# Shaping a minibinder for a CENP-V/GFA protein

The target is a CENP-V/GFA domain-containing protein from Burkholderiales, or one domain of it: MPAPYAGSCLCGRIKFELRREPLTFYVCHCTTCQRRTGGAALSVMWVRRGDLHVLEGEPIMLTFDFGRGRQRRSKACAGCDTRLWAEPIDQPDLAILRPGTLQNQSEFSPIAHIFTRSKQPWFLIPDGIPSFEGSVGEQEELLRLWRERKMGGR

The starting minibinder has 70 residues: MDYSNLTEEEMEELFAEKMALLVRIQELRERQEQREQQGQQGNQEDQEMLRELEEMAREMWPAFLAAMGQ

In silico complex, binder last:
């Protein structure tokens, strides 16, 4: 399905759209991702920030200060607690979208799983998807696997 | 930077910094390819920025992988 892709928070007060395809999509199983979500893993979808357009409502910004002058900023719905995306502090042109907020989220599939060393034992990864016990050896590979998924996925 | 004392959250943020740098590099490479396909000369500012970003990426990642690649 071509862009744009509609999304919202749980209560529907915030509606947004993603106007181009994501840059990459993978699942992170590190313990920080498990704790931050309260779930098994975090689905990580990198997008260009300029492709995210809020159509209705106003996300709040949540700031987490984790030391050494470093901050994580997230956009969320104040009414229903839905986290929509994170904004890297030093790269305003990018965002890390929570793909579960997209209406047709199942049209996207992750191309990799990382930090599987701490994956929950009951979480099964489908055969044929690259898995890495830690980080990838070359982080550029996450971008390459995403670009190449259409050529190999016929 | 000394990666041996980083928390998981700090490592995650450094991973995000590297990802953002790589995406910026990809955008500059795509602009250069588009100019070449159109028969245009390369943009000097883009070429200088690309060299700087590529060097930053090379210097950052090996130390990071050593800290994480246990």
């Amino acid at each position: 399905m071509p862009a744009p892709y509609a999304g919202s928070c749980l209560c529907g007060r915030i509606k947004f759209e993603l106007r181009r395809e994501p840059l990459t999509f993978y699942v992170c199983h590190c313990t920080t991702c498990q704790r931050r979500t309260g779930g098994a893993a975090l689905s990580v979808m990198w997008v260009r920030r300029g492709d995210l357009h809020v159509l209705e409502g106003e996300p709040i910004m949540l700031t987490f200060d984790f030391g050494r002058g470093r901050q994580r900023r997230s956009k969320a719905c104040a009414g229903c607690d839905t986290r929509l995306w994170a904004e890297p502090i030093d790269q305003p042109d990018l965002a890390i979208l929570r793909p579960g907020t997209l209406q047709n989220q199942s049209e996207f599939s992750p191309i990799a799983h990382i930090f599987t060393r701490s994956k929950q034992p009951w979480f099964l990864i489908p055969d044929g998807i690259p898995s890495f016990e830690g980080s990838v050896g070359e982080q550029e590979e996450l971008l390459r696997l995403w670009r190449e998924r259409k050529m190999g996925g016929r | 930077m000394d990666y041996s004392n980083l928390t998981e959250e700090e490592m995650e943020e450094l991973f995000a910094e590297k990802m953002a740098l790589l995406v910026r590099i990809q955008e500059l490479r795509e602009r250069q390819e588009q100019r070449e396909q159109q028969g245009q000369q390369g943009n000097q500012e883009d070429q200088e920025m690309l060299r700087e970003l590529e060097e930053m990426a090379r210097e950052m990642w090996p130390a990071f992988l050593a800290a994480m690649g246990q």

The binder's first helix lies along the site. Its acidic early turns face the target's Thr32 and a basic stretch containing Arg68, Arg70 and Arg72. Its middle meets a largely hydrophobic target surface around Trp46, Leu94, Leu142 and Leu143, with Gln139 alongside. The second helix reaches the target's loops near Phe115 and Ser135.

All structures and binding effects here are computed predictions, not measurements. Each variant makes one or more swaps in the binder and is compared with the baseline, the best design so far.

## The middle of the first helix

How do E13D and L22V together affect the thermodynamic favourability of binding?

It is predicted to rise sharply, and this variant becomes the baseline. Glu13 forms a salt bridge with the target's Arg72, while the shorter Asp13 pairs with Arg70 as well and still rests against Phe66. Val22 touches the target's Gln139 and Glu140, as leucine does. A better placed carboxylate may explain the gain, though neither swap is tested alone.

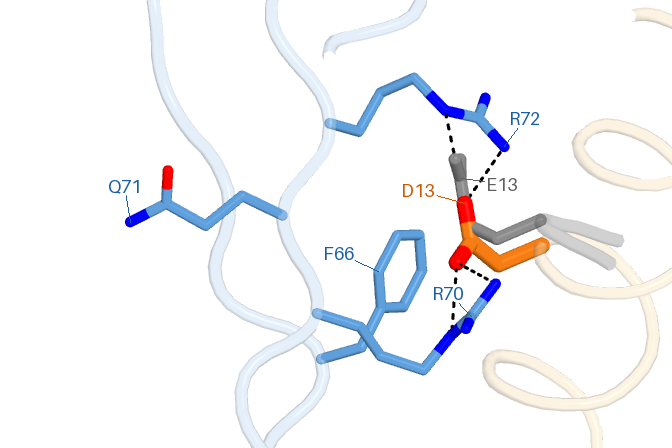
E13D beside the target's Phe66, Arg70 and Arg72, with the old side chain gray, the new one orange and target residues blue. These views use one predicted model apiece and draw its polar contacts as dashes; the text goes by what most predictions agree on, which may be fewer bonds.

How do K18R, M19L and W61Y change affinity for the target?

They probably leave it about unchanged in the model, so the baseline stays. Arg18 adds a hydrogen bond to the target's Gln139, and Tyr61, on the second helix, makes one to the target's Glu138. Leu19 keeps the target's Trp46 and Gln139 but trades Leu142 and Leu143 for Tyr26. These effects may cancel, or each may be small.

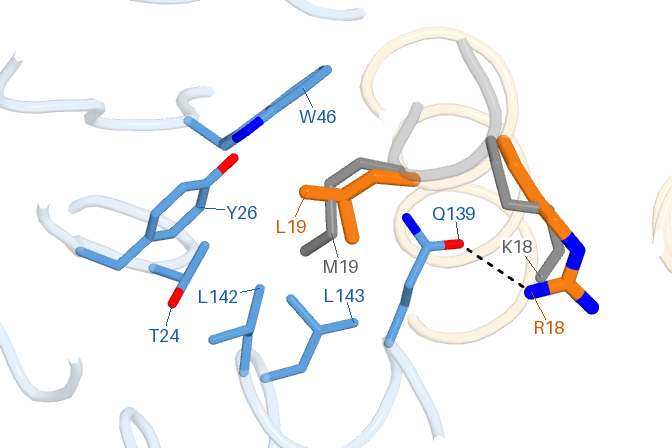
M19L and K18R near the target's Tyr26, Trp46 and Gln139.

Does A16E leave the binder's affinity intact?

Predicted affinity actually increases, and the swap joins the baseline. Ala16 only grazes the target's Trp46 and Arg72. Glutamate reaches far enough to lie against Trp46 and Ile96 and form a salt bridge with Arg72. Its hydrocarbon stem and charged tip seem to suit this border between nonpolar and basic surfaces.

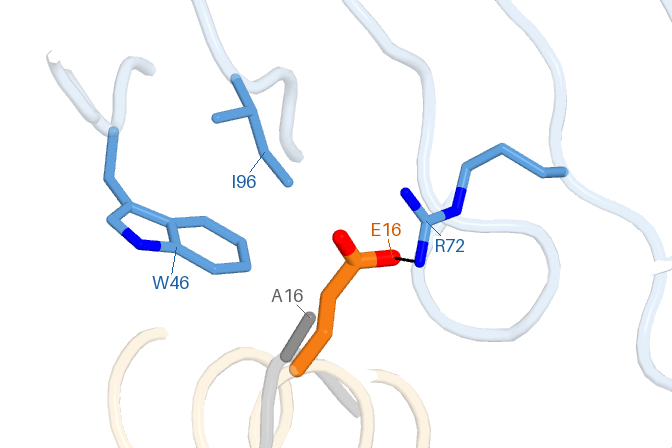
A16E among the target's Trp46, Arg72 and Ile96.

Should I expect F15Q to boost binding?

No, expect a steep decline, and the baseline keeps Phe15. Its ring nestles among the target's Tyr26, Ile114, Phe115, Ser135 and Gln139. With glutamine, the binder cannot be placed reliably, so the new contacts are unknown. A flexible polar amide is presumably a poor substitute for a broad hydrophobic ring.

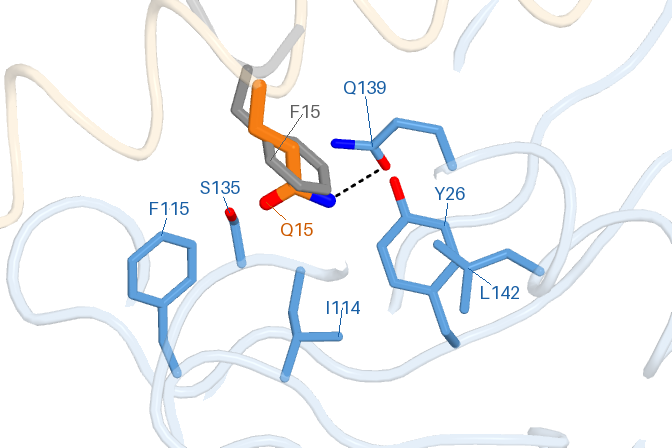
F15Q with the target's Tyr26, Ile114, Phe115 and Gln139.

## Around the target's arginines

How do D13S and F15Y look for binding?

Poor: modelled binding deteriorates greatly, and neither swap is kept. Ser13 hydrogen-bonds to the target's Arg70 but cannot replace aspartate's salt bridges to Arg68 and Arg70. Tyr15 retains most of phenylalanine's neighbours, losing the target's Tyr26. The missing charge, the added ring hydroxyl or both could be responsible.

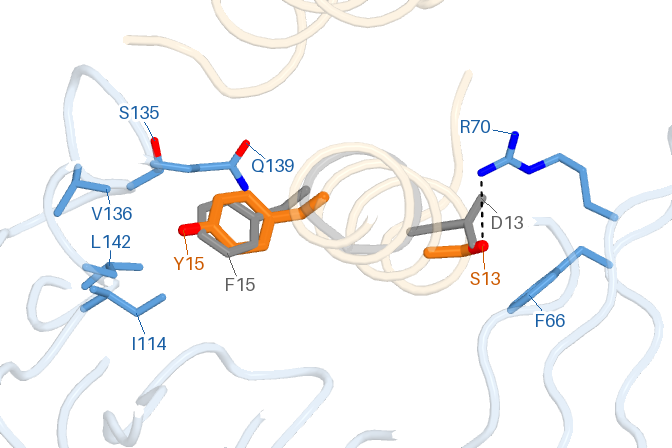
F15Y and D13S near the target's Phe66, Arg70, Ile114 and Gln139.

Is the D13W version a better binder than the baseline?

No, it is predicted to be poorer and is set aside. Trp13 leans against the target's Phe66 and Arg70, but the salt bridges from this position vanish, as does the one between the binder's Glu17 and the target's Arg68. The binder's Glu10 pairs with Arg68 instead, yet neither that nor the added bulk appears to compensate.

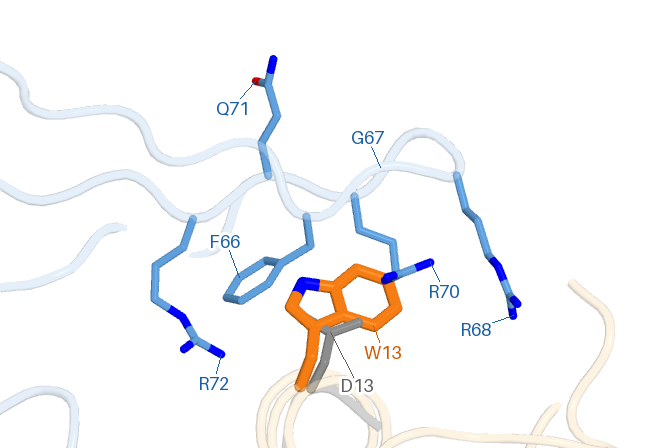
D13W beside the target's Phe66, Arg68 and Arg70.

What do D13E and L14Y do to the thermodynamic favourability of binding?

The computed favourability falls a long way, so the baseline stands. Glu13 touches only the target's Phe66, without aspartate's salt bridges. Leu14 rests on the target's Arg68, whereas Tyr14 finds no lasting partner. Charge alone seems insufficient at position 13, although the tyrosine may share the blame.

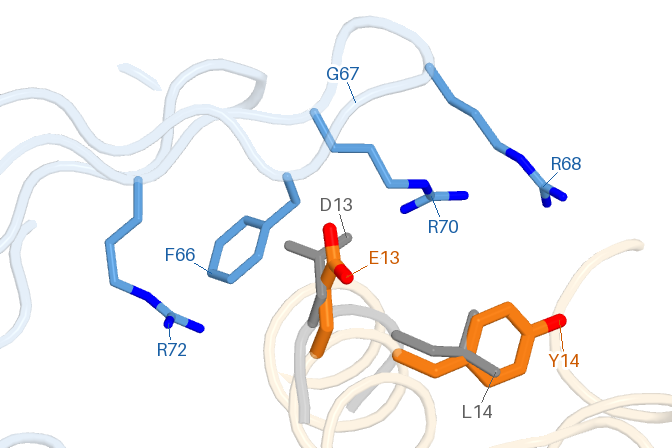
D13E and L14Y facing the target's Phe66, Arg68, Arg70 and Arg72.

How do E9D, K18R and F64L change affinity?

They probably raise it, according to the prediction, and all three enter the baseline. Like Glu9, Asp9 touches the target's Phe66, but it adds a hydrogen bond to Thr32 and a salt bridge to Arg35. Arg18 and the second helix's Leu64 preserve their predecessors' contacts with the target's Gln139. Position 9 shows the clearest change, but the credit belongs to the group.

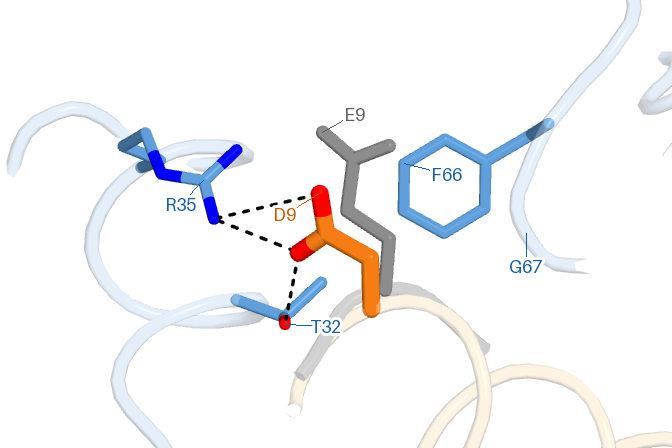
E9D with the target's Thr32, Arg35 and Phe66.

## The surface around the target's Trp46

Do E12G and M19L leave affinity intact?

No, predicted affinity drops sharply, and both are discarded. Glu12 lies against the target's Cys30 and Thr32 and pairs with Arg36 and Arg72. Glycine holds none of these contacts and also tends to destabilize helices. Leu19 again loses the target's Leu142 and Leu143, but its earlier appearance in a neutral variant makes E12G the likelier cause.

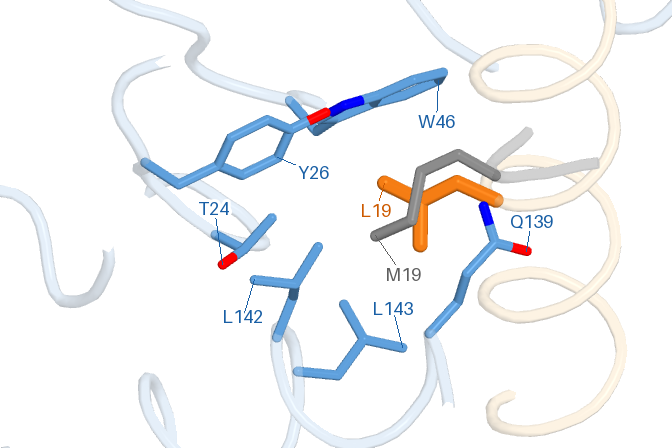
M19L among the target's Tyr26, Trp46, Leu142 and Leu143.

Should I expect a boost in binding from M19Q?

No, a large decline is expected, so Met19 stays. Methionine spans the target's Trp46, Gln139, Leu142 and Leu143, while the glutamine variant has no dependable modelled arrangement. The two side chains are similar in length, which suggests that polarity is the problem in this greasy patch.

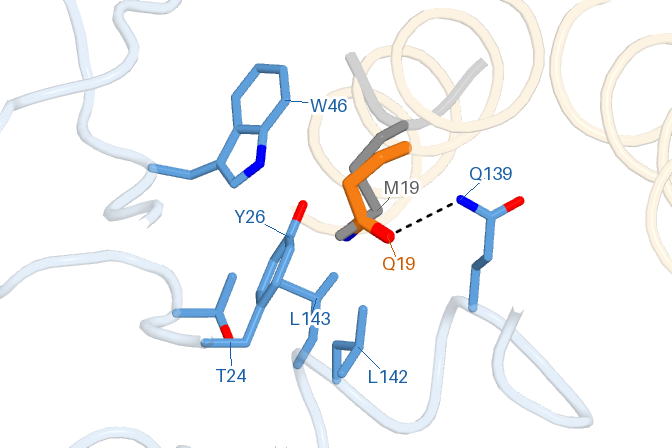
M19Q with the target's Trp46, Gln139, Leu142 and Leu143.

How does the combination of R18Q, M19L and E27K look for binding?

Very poor: predicted binding weakens greatly, and none is carried forward. Gln18 keeps a hydrogen bond to the target's Gln139 but loses the close packing. Leu19 exchanges the target's Gln139 and Leu142 for Tyr26. Lys27 finds the target's Asp93, giving up glutamate's contact with Leu23 and salt bridge to Arg48. Reversing a charge beside that arginine is plausibly costly, though its share is uncertain.

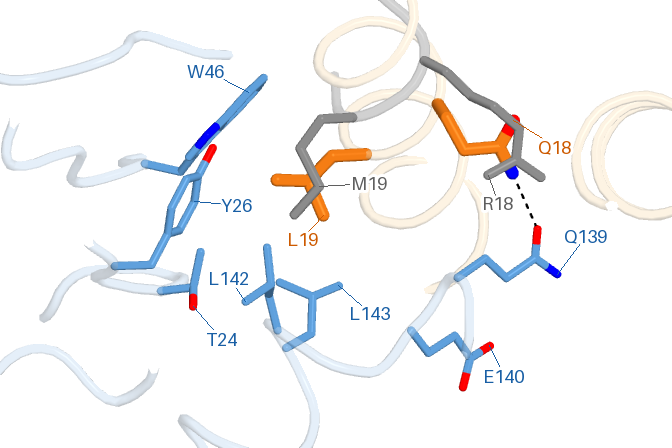
M19L and R18Q near the target's Tyr26, Trp46, Gln139 and Leu143.

## The start of the first helix

Does the E8L version bind better than the baseline?

No, they are predicted to be on par, and Glu8 remains. Both side chains merely brush the target around Thr31 and Thr32. The binder's Glu12 loses touch with the target's Cys30 at no evident cost. Position 8 seems too peripheral for this swap to matter.

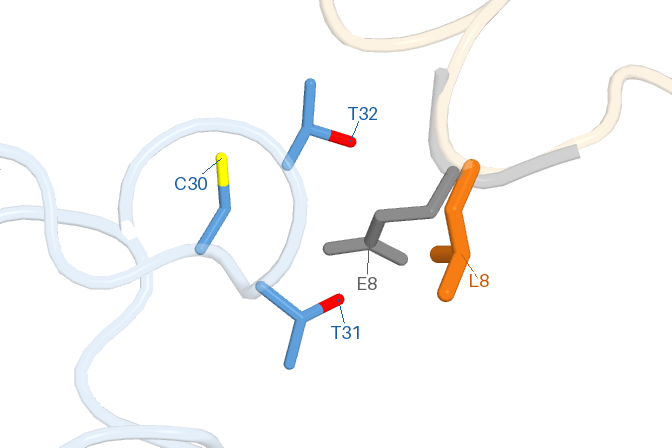
E8L beside the target's Cys30, Thr31 and Thr32.

How is the thermodynamic favourability of binding affected by D9H?

It goes down in the model, so Asp9 is retained. Histidine still touches the target's Phe66 but loses the hydrogen bond to Thr32 and the salt bridge to Arg35. The binder's Asp13 also loses some of its hold on the target's Gly67 and Arg68. This lone swap supports the idea that a small acid is useful at position 9.

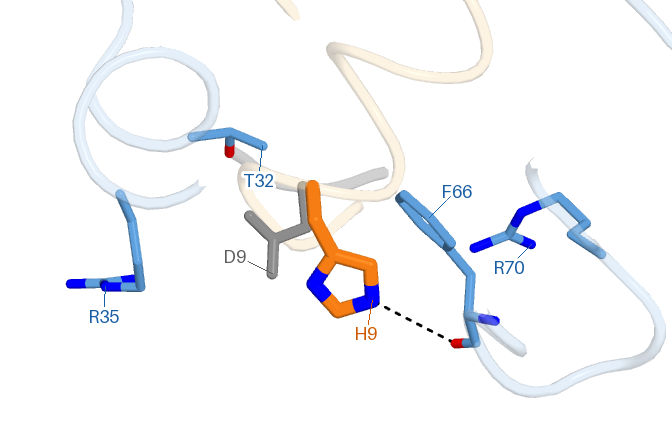
D9H near the target's Thr32, Arg35 and Phe66.

## Across the binding face

How do D9F and V23M change affinity for the target?

They probably lower it a great deal, the prediction says, and neither is adopted. Phe9 sits against the target's Thr32 and Phe66 without aspartate's polar bonds. Met23 has the same target neighbours as valine: Leu23, Trp46, Leu94 and Leu143. Crowding there is possible, but the contacts do not clearly explain so large a loss.

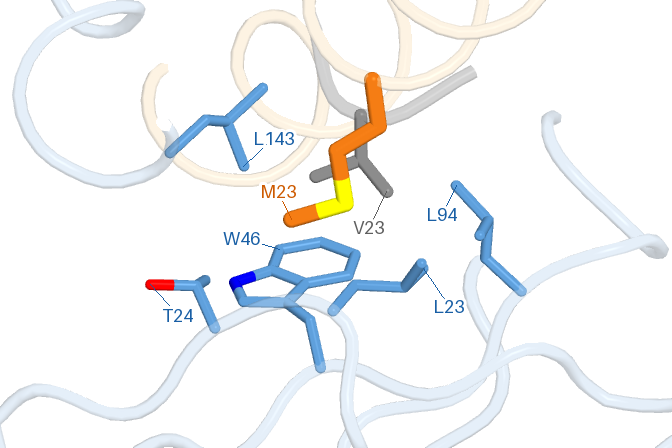
V23M among the target's Leu23, Trp46, Leu94 and Leu143.

Is affinity intact after E16Q, M19H and L64Y?

No, computed affinity falls steeply, leaving the baseline as it is. Gln16 keeps the target's Ile96 but loses Trp46 and the salt bridges to Arg36 and Arg72. His19 brings a polar ring into the hydrophobic patch, gaining the target's Tyr26 and losing Leu143. Tyr64 adds hydrogen bonds to the target's Ser135 and Val136 backbone, but any benefit appears to be outweighed.

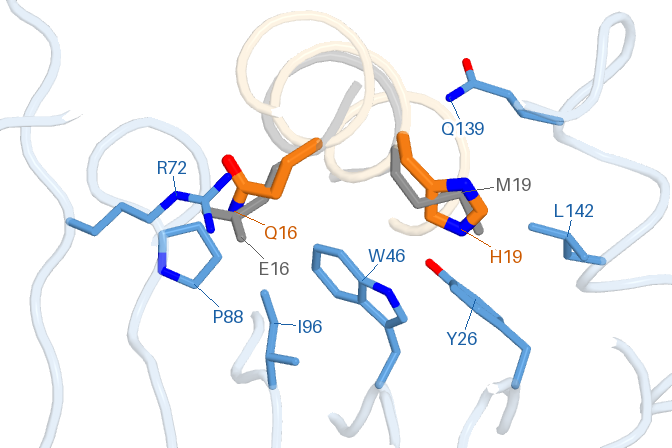
M19H and E16Q with the target's Tyr26, Trp46, Arg72 and Ile96.

Should I expect E8R, L14V and V23R to boost binding?

No, expect a severe decline, and all three are dropped. In the baseline, Glu8 is at the fringe, Leu14 meets the target's Arg68, and Val23 sits among hydrophobic target residues. The variant's placement is too uncertain to describe. Pushing a long, charged arginine into valine's nonpolar surroundings is a likely cause, though it is not tested alone.

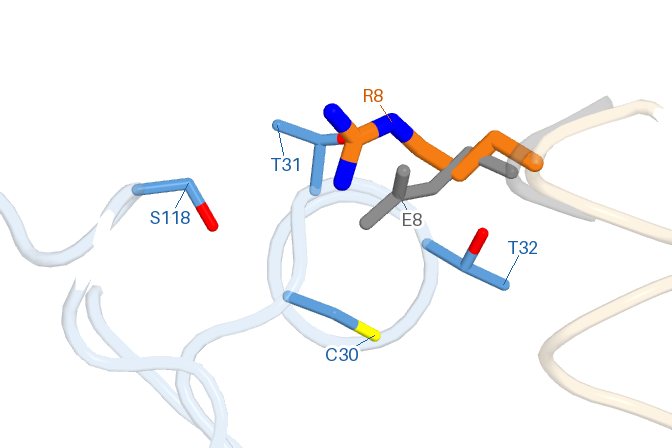
E8R near the target's Cys30, Thr31 and Thr32, with the variant laid onto the earlier design's pose.

How do E8L and D13L look for binding?

Poor: modelled binding deteriorates, and the baseline holds. Leu8 again just skims the target. Leu13 touches the target's Phe66 and Arg70 but forfeits the salt bridges to Arg68, Arg70 and Arg72 and the hydrogen bonds with Arg68. Since E8L alone is about neutral, the loss points to D13L.

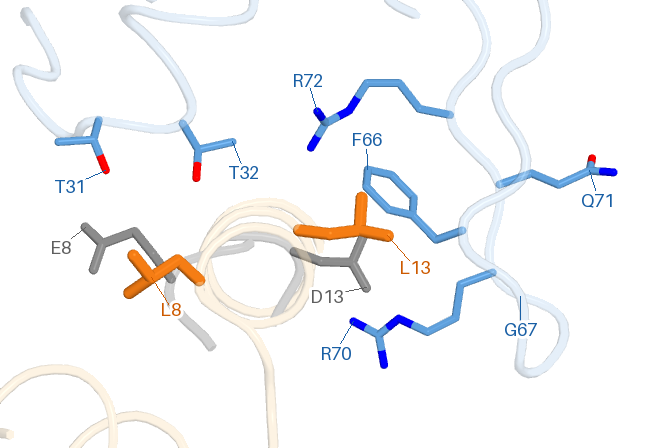
D13L and E8L beside the target's Thr32, Phe66, Arg70 and Arg72.

Is the version with D13L, M19S and L64A a better binder than the baseline?

No, it is predicted to be far poorer and is not kept. Leu13 touches only the target's Phe66, abandoning the arginines. Ser19 keeps the target's Trp46 and hydrogen-bonds to Gln139 but falls short of Leu142 and Leu143. Ala64 scarcely reaches the target's Gln139, where leucine rests. Lost charge pairing and lost packing probably add up.

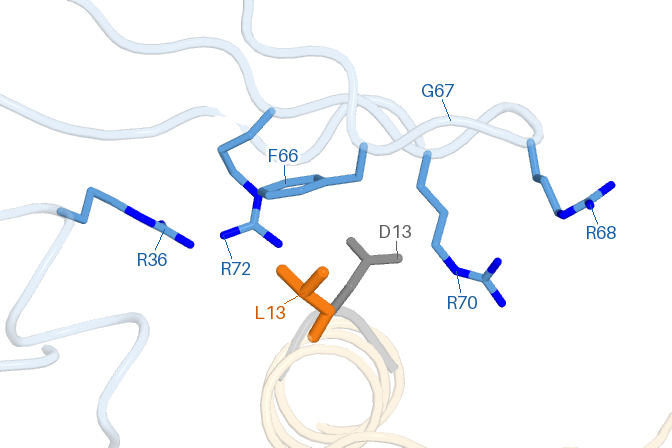
D13L facing the target's Phe66, Arg68, Arg70 and Arg72.

## The whole interface

The best design overall carries E9D, E13D, A16E, K18R, L22V and F64L. It is predicted to bind far better than the starting design, and its interface is modelled with confidence.

Its sequence is: MDYSNLTEDEMEDLFEERMALVVRIQELRERQEQREQQGQQGNQEDQEMLRELEEMAREMWPALLAAMGQ

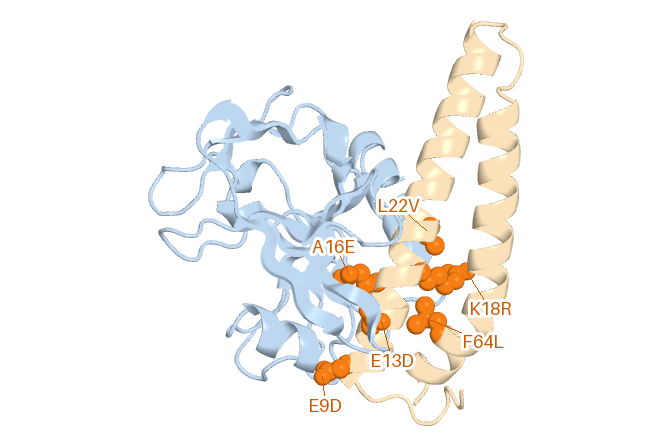
The final complex, with the target pale blue, the binder pale orange and the side chains that differ from the start as orange spheres.

What does this target want from a binder?

The predictions favor a helix with an acidic stretch that leads into a hydrophobic one. Short aspartates suit binder positions 9 and 13, the former meeting the target's Thr32 and Arg35 and the latter its Arg68, Arg70 and Arg72. Glutamates at 12 and 16 reach the target's Arg36 and Arg72, and another at 27 pairs with its Arg48.

For the hydrophobic stretch, the predictions favor Phe15 against the target's Ile114 and Phe115, with a long nonpolar Met19 and a compact Val23 against its Trp46 and nearby leucines. The binder's Arg18, Val22 and Leu64 gather around the target's Gln139, although their separate contributions are unresolved. Position 8 accepts glutamate or leucine.

The clearest things to avoid are polar glutamine at 15 or 19 and the replacement of Asp9 or Asp13 by a bulkier, uncharged side chain. Combined swaps also argue, less directly, against glycine at 12, removing the charge at 16, enlarging or charging position 23, and reversing the charge at 27.